Scientist: The target is glutathione peroxidase from Pseudomonadota: MSQDTPPDRLANDPRSPFHDPAALERGIGVRFNGVERHNVEEYCVSEGWVRVPVGKSLDRRGNPMTVKVNGTVEVWYLS

The starting antibody Fv, numbered sequentially along each chain, is: VH: QVQLVQSGAEVKKPGASVKVSCKAFGYRLPALSIHWVRQAPGQGLEWVGWIIPLDGDTNYAQKFQGRVTMTRDTSISTAYMELSRLRSDDTAVYYCARENEFSRFFDIWGQGTMVTVSS VL: DIQMTQSPSSVSASVGDRVTIACRASESVDLDLNWYQQRPGKAPQLLIYAARHVKSGVPSRFSGSGSGTDFTLTINSLQPEDFATYYCQQRSYLSSTFGGGTKLEIK

Backbone model:
Amino acid sequence: MSQDTPPDRLANDPRSPFHDPAALERGIGVRFNGVERHNVEEYCVSEGWVRVPVGKSLDRRGNPMTVKVNGTVEVWYLS
Amino acid sequence: QVQLVQSGAEVKKPGASVKVSCKAFGYRLPALSIHWVRQAPGQGLEWVGWIIPLDGDTNYAQKFQGRVTMTRDTSISTAYMELSRLRSDDTAVYYCARENEFSRFFDIWGQGTMVTVSS
Amino acid sequence: DIQMTQSPSSVSASVGDRVTIACRASESVDLDLNWYQQRPGKAPQLLIYAARHVKSGVPSRFSGSGSGTDFTLTINSLQPEDFATYYCQQRSYLSSTFGGGTKLEIK
């Protein structure tokens, strides 16, 4: 039986305390409110939200400008 | 196992177009971005652009704007890159590569497709 | 587009040597910088991502450093199998650019 689930919270931003290189190497699938999502920058399953880019805008560090959207989050490893 | 398998080598004349395919095995194509990278003989890697197969959104390097079109057919797990108005300096190996959006690196590469443009 | 300038374009070194390869971005890419190894006739393979994280399975003699605009790949104690070309890659949210490559020749 697998205990192989992604972290509760994960961020793509390498400066984030929630950046987890080992998890990121495996690839993460995200389903938000029952629909698979692409372009997710950060998520938290227990708190129920994702951060997604706002169009193609970047902040001054070159990271996507994002918005947090509340809802039901499911995650799994892609490999 | 996860792999990307590309269409075979192409020989084209200047002014023609080429369409290279990249078929995904071992994962669902819509889940991850596909990038295209080319490498002219004896030269370095050059990024062409990406496609998000889920919704078909694309972004191209400025050099290729107006000449490249990236598409996909998720029903057959295949991404495509079409380059038009070919010139001799488009002669290169064209790779497709899978990227996980969280990792922002290319973890699986296709074997490459040689496109030769000569008069 | 962000230009990536890689130096040197080639280097010749002996087994056991330390080699450093530099990569400079035309504007800050923060930590969004990867390093790839390409053996002749093969597709590139990832060595280092997020400037400093060594991919699992990559030998510990490889390391990366830097942030912003200046980055370095270091290979400690070169081995015969390290004969390859090395590329840096910036991967911003919207785009990517590779450095021109560094061909490493083992004497």
């Amino acid at each position: 039986m697998s205990q192989d689930t992604p972290p509760d919270r994960l961020a793509n931003d390498p400066r984030s305390p929630f950046h987890d290189p080992a998890a990121l190497e495996r690839g993460i699938g995200v389903r938000f409110n029952g629909v698979e999502r692409h372009n997710v920058e950060e998520y938290c399953v227990s708190e129920g939200w994702v951060r997604v880019p706002v169009g193609k805008s970047l902040d001054r560090r070159g990271n996507p400008m994002t918005v947090k959207v509340n809802g039901t989050v499911e995650v799994w490893y892609l490999s | 196992q996860v792999q990307l398998v590309q269409s075979g080598a192409e020989v084209k004349k200047p002014g023609a177009s080429v369409k290279v395919s990249c078929k995904a095995f071992g994962y669902r194509l819509p889940a991850l971005s596909i990038h295209w990278v080319r490498q002219a003989p004896g030269q370095g890697l050059e990024w062409v652009g990406w496609i998000i197969p889920l919704d078909g959104d694309t972004n191209y390097a400025q050099k290729f704007q107006g000449r490249v079109t990236m598409t996909r057919d998720t029903s057959i797990s295949t991404a495509y890159m079409e380059l038009s108005r070919l010139r001799s300096d488009d002669t290169a190996v064209y790779y497709c590569a899978r990227e996980n959006e969280f990792s922002r690196f290319f973890d699986i590469w296709g074997q490459g497709t040689m496109v030769t443009v000569s008069s | 587009d962000i230009q990536m300038t890689q130096s040197p374009s080639s280097v010749s070194a002996s087994v056991g040597d330390r080699v450093t390869i530099a990569c400079r971005a035309s504007e800050s890419v923060d930590l969004d910088l990867n390093w790839y190894q390409q053996r002749p006739g093969k597709a590139p393979q990832l060595l280092i991502y997020a400037a400093r994280h060594v991919k699992s399975g990559v030998p510990s003699r490889f390391s990366g450093s830097g942030s912003g605009t200046d980055f370095t790949l270091t290979i400690n104690s070169l081995q015969p199998e390290d004969f390859a070309t090395y590329y840096c890659q910036q991967r911003s949210y919207l785009s990517s650019t590779f450095g021109g490559g560094t061909k490493l020749e083992i004497k």

Colleague: The structures and binding effects are all computed rather than measured, and they could be mistaken.

Scientist: Tell me if light D30W compromises binding.

Colleague: Yes, predicted binding is compromised. Light D30, in CDR-L1, lies against target R15 and forms salt bridges with both it and target R61. The mutant has no reliable pose, plausibly because a bulky, neutral ring cannot pair with those arginines.

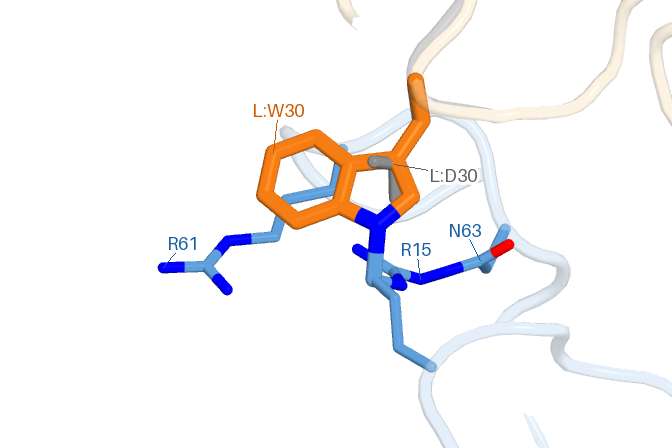
Light D30W near target R15, R61 and N63, with the old side chain gray, the new one orange and target residues blue. Dashes in these pictures mark polar contacts in a single prediction; a bond that most other predictions lack is treated as absent in the text.

Scientist: What happens to binding if we go with light S92R?

Colleague: It is predicted to improve. The serine, in CDR-L3, makes no steady contact. The longer arginine reaches a target loop, resting on G62 and hydrogen bonding to N63 and the R61 backbone. Light L31 also gains contact with target R15. This mutant becomes the template.

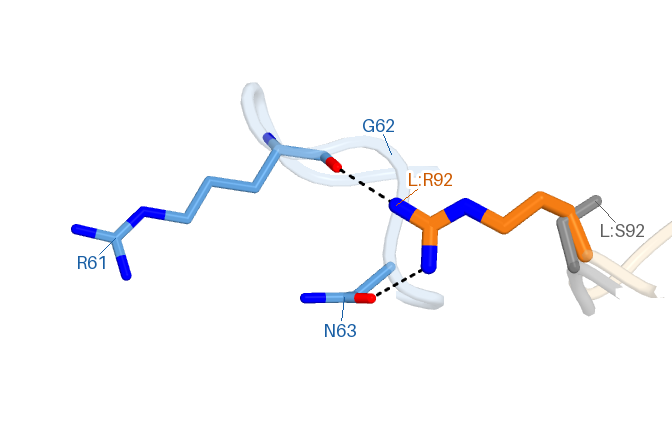
Light S92R beside target R61, G62 and N63.

Scientist: Does heavy E101S weaken or strengthen the grip on the target?

Colleague: Neither, the modelled grip is essentially unchanged. This CDR-H3 glutamate sits against target H38 and hydrogen bonds to it and to the target N39 backbone. Serine only grazes target I28 and V40, but heavy F102 picks up target L10, which may offset the loss. The template keeps its glutamate.

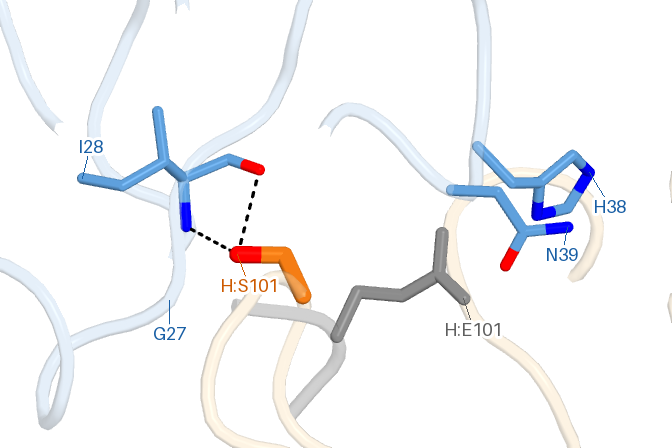
Heavy E101S with target G27, I28, H38 and N39.

Scientist: Would you expect heavy N100D to help this binder engage the target?

Colleague: No, it should hinder engagement severely. The asparagine, in CDR-H3, hydrogen bonds to the backbone of target L24 and E25, and the mutant cannot be placed with confidence. Aspartate is similar in size but lacks the amide donor, so it probably forfeits those bonds while bringing negative charge near target E25.

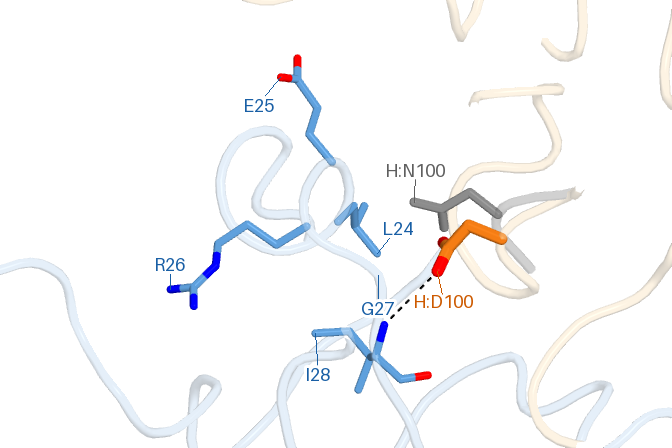
Heavy N100D alongside target L24 through I28.

Scientist: Tell me if light S56P compromises binding.

Colleague: Yes, badly, according to the prediction. Light S56, in CDR-L2, hydrogen bonds to target E25 through both backbone and side chain. No dependable pose emerges with proline, which has neither a backbone NH nor a hydroxyl and may also distort the loop.

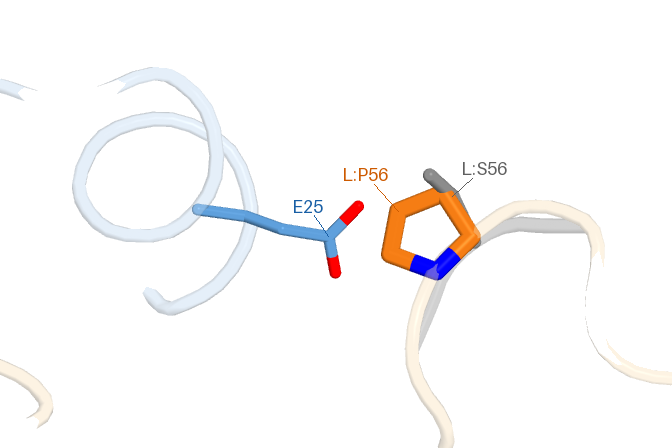
Light S56P laid onto the template's pose, with target E25.

Scientist: What happens if we go with heavy P30T?

Colleague: Nothing really; computed binding is roughly unchanged. Either residue at this CDR-H1 position hydrogen bonds to target H38 through its backbone, so the side chain seems to matter little. Heavy F102 adds contact with target E41, but the mutation is not carried forward.

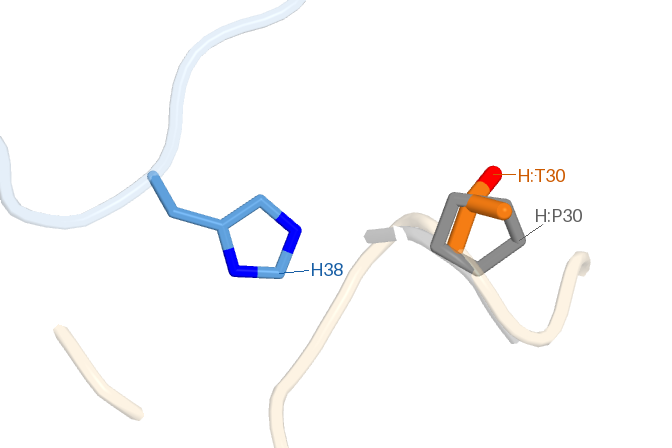
Heavy P30T next to target H38.

Scientist: Does heavy R104A loosen or tighten the grip?

Colleague: It loosens the predicted grip greatly. Heavy R104, in CDR-H3, forms a salt bridge with target E41. Alanine has neither the charge nor the reach for that, and the mutant's placement is uncertain, which suggests the pair is an anchor.

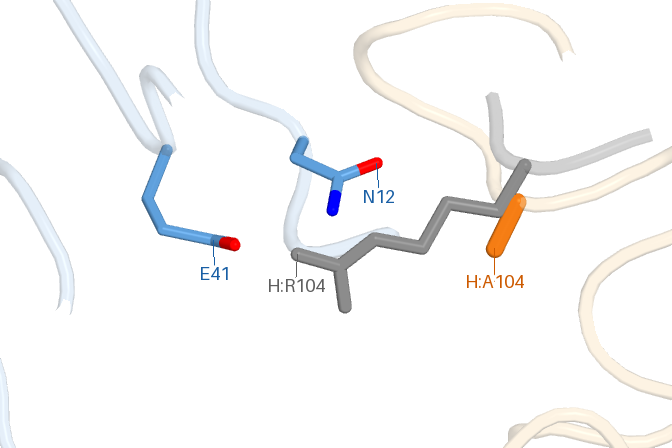
Heavy R104A with target N12 and E41.

Scientist: Would you expect light H53P to help engagement?

Colleague: No, it should be a major hindrance. The histidine, in CDR-L2, leans on P21 in a target helix, and the mutant finds no convincing pose. Proline may cost that packing or strain the binder's backbone; the contacts cannot separate these explanations.

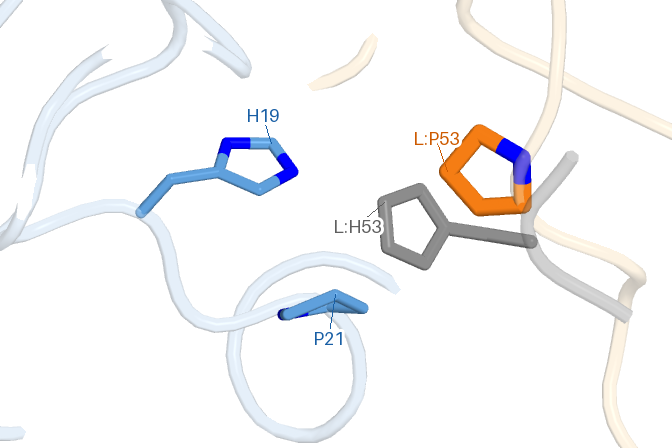
Light H53P near target H19 and P21.

Scientist: Tell me if light D32W compromises binding.

Colleague: It doesn't; predicted binding is much stronger. The aspartate, in CDR-L1, has no consistent partner, whereas tryptophan packs against target N12 and P14 and hydrogen bonds to target N63. Its broad ring likely fills unused space while offering an NH donor.

The neighbours adjust too. Light R92 gives up its hydrogen bonds to the target R61 backbone and target N63, while light S28 and light D30, respectively, take on those partners. Heavy F102 trades target V30 for E41. This mutant, light D32W/S92R, is now the template.

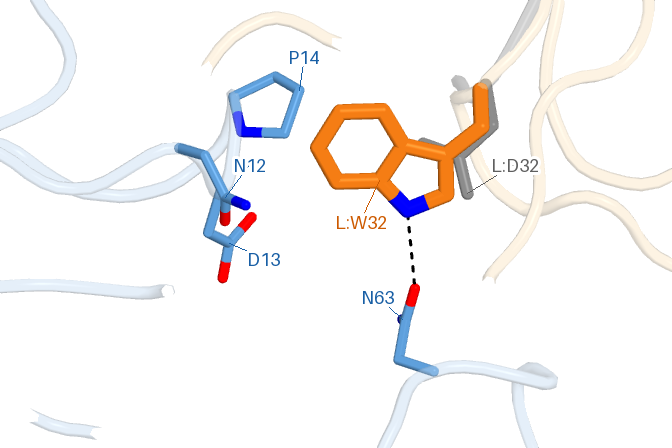
Light D32W among target N12, D13, P14 and N63.

Scientist: What happens to binding with heavy F105R?

Colleague: It gets far weaker in the model. Both side chains at this CDR-H3 position lie against target E25. Arginine even adds a hydrogen bond to the target L24 backbone, and the heavy S103 backbone gains one to target N12. However, heavy P30 and heavy E101 lose their hydrogen bonds to target H38, and heavy F102 loses target E41. Accommodating the charge may shift the loop, so a local gain costs more elsewhere.

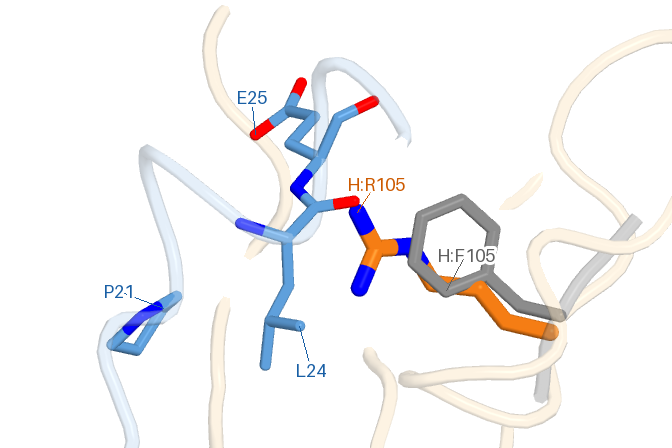
Heavy F105R beside target P21, L24 and E25.

Scientist: Does heavy S103L weaken or strengthen the binder's hold?

Colleague: It strengthens the predicted hold by a wide margin. Serine, in CDR-H3, only brushes target L24. Leucine settles against both L24 and E25 of that target helix, probably providing a better nonpolar fit. Heavy F105 loses target E25, but light K55 gains packing and a salt bridge there, and light D30 adds a hydrogen bond between its backbone and that of target R61. The mutation joins the template.

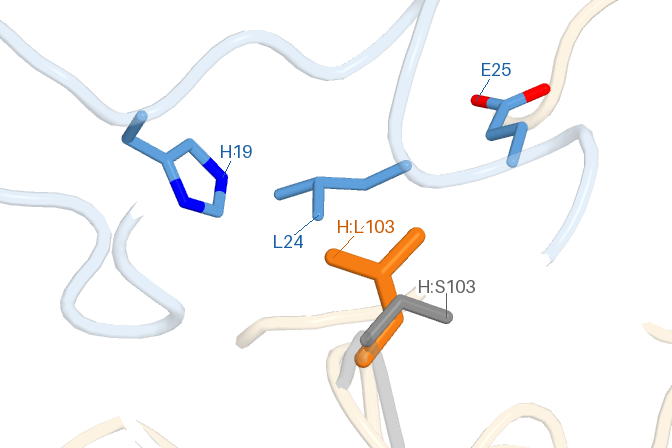
Heavy S103L with target H19, L24 and E25.

Scientist: Would you expect heavy P30T to help on this template?

Colleague: No, modelled engagement seems unaffected. Threonine again preserves the backbone hydrogen bond to target H38 and adds no contact, so proline stays.

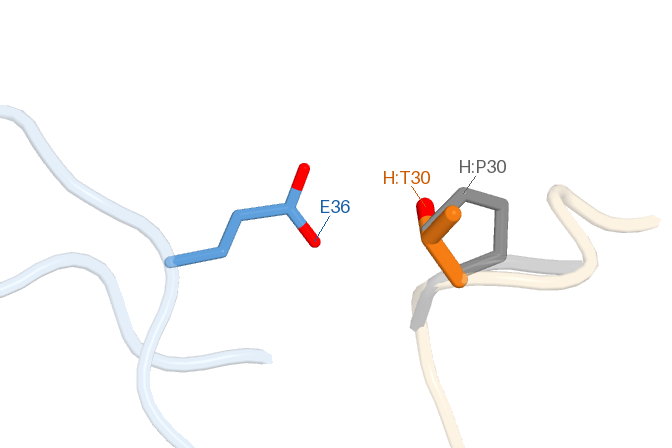
Heavy P30T shown with target E36.

Scientist: Tell me if light R92F compromises binding.

Colleague: Yes, binding is expected to suffer. In the template, arginine rests on target G62, and phenylalanine extends that packing to target N63 and P64. Yet light S28 loses its packing and hydrogen bond with target R61, and light D30 loses its backbone bond to the same residue. The ring seems to gain surface at the expense of CDR-L1, and the template keeps arginine.

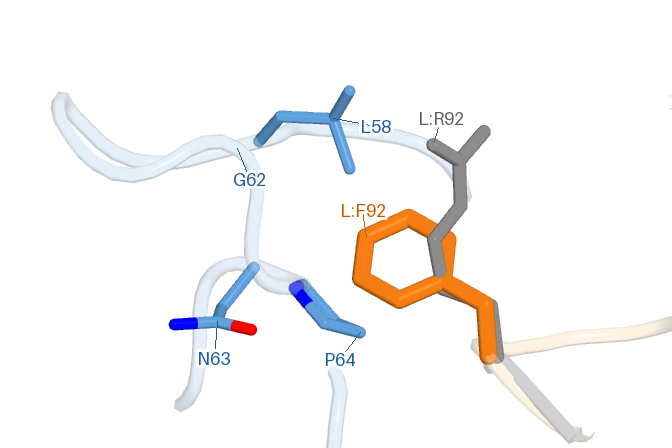
Light R92F near target L58, G62, N63 and P64.

Scientist: What happens if we go with light S56R?

Colleague: Very little; predicted binding is about the same, and serine stays. Arginine drops the side-chain hydrogen bond to target E25 but retains the backbone one. Taken with the proline mutant, this suggests that the backbone matters more here than the hydroxyl.

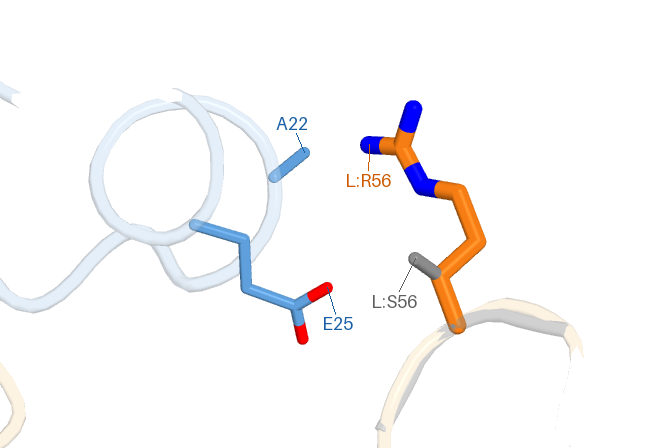
Light S56R with target A22 and E25.

Scientist: Does heavy L103D weaken or strengthen the grip?

Colleague: It sharply weakens the computed grip. Leucine covers target L24 and E25, whereas aspartate yields no trustworthy pose. A carboxylate probably suits neither the nonpolar target L24 nor the acidic E25. Among the residues tried here, the hydrophobic one fares best.

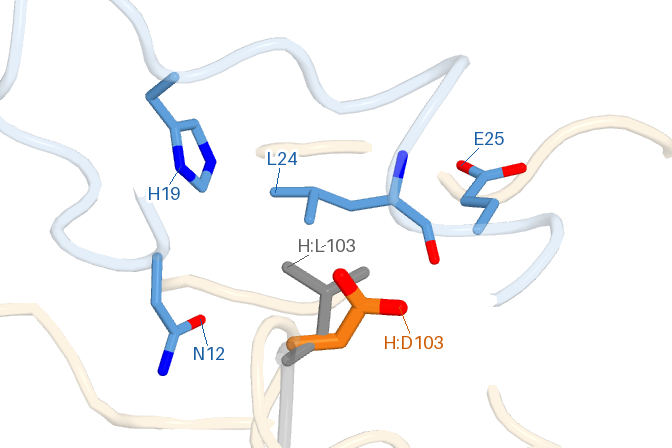
Heavy L103D among target N12, H19, L24 and E25.

Scientist: Which design comes out best overall?

Colleague: The template carrying light D32W/S92R and heavy S103L, which is predicted to bind far better than the start: VH: QVQLVQSGAEVKKPGASVKVSCKAFGYRLPALSIHWVRQAPGQGLEWVGWIIPLDGDTNYAQKFQGRVTMTRDTSISTAYMELSRLRSDDTAVYYCARENEFLRFFDIWGQGTMVTVSS VL: DIQMTQSPSSVSASVGDRVTIACRASESVDLWLNWYQQRPGKAPQLLIYAARHVKSGVPSRFSGSGSGTDFTLTINSLQPEDFATYYCQQRRYLSSTFGGGTKLEIK

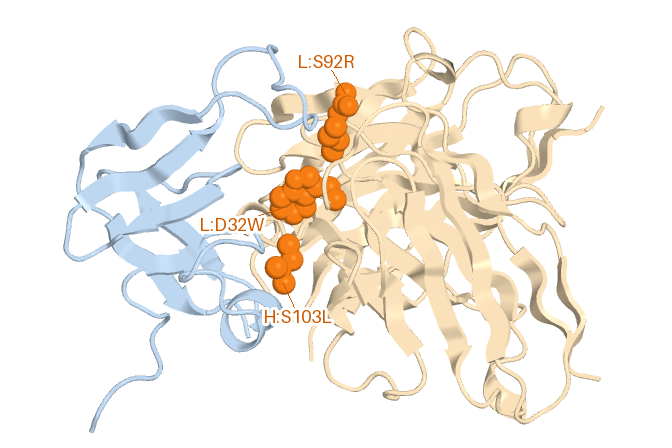
The whole final complex, with the target pale blue, the binder pale orange and side chains that differ from the start as orange spheres.

Scientist: What does this target want from a binder?

Colleague: The predictions favor larger side chains at certain sites where short polar ones make little contact: tryptophan at light 32 against target N12 and N63, arginine at light 92 beside target G62, and leucine at heavy 103 against target L24 and E25.

They also favor matched charges, with light D30 facing target R15 and heavy R104 facing target E41. Along the target helix, they favor keeping the amide of heavy N100, the rings of heavy F105 and light H53, and a backbone NH at light 56. Heavy F102 and light Y93 provide broad aromatic packing, though no mutant tests their importance. Heavy 30, heavy 101 and light 56 tolerate threonine, serine and arginine, respectively, without benefit.

The changes to avoid, by these predictions, are proline at light 53 or 56, aspartate at heavy 100 or 103, removal of either matched charge, and mutations such as heavy F105R or light R92F that add local contacts while losing hydrogen bonds elsewhere.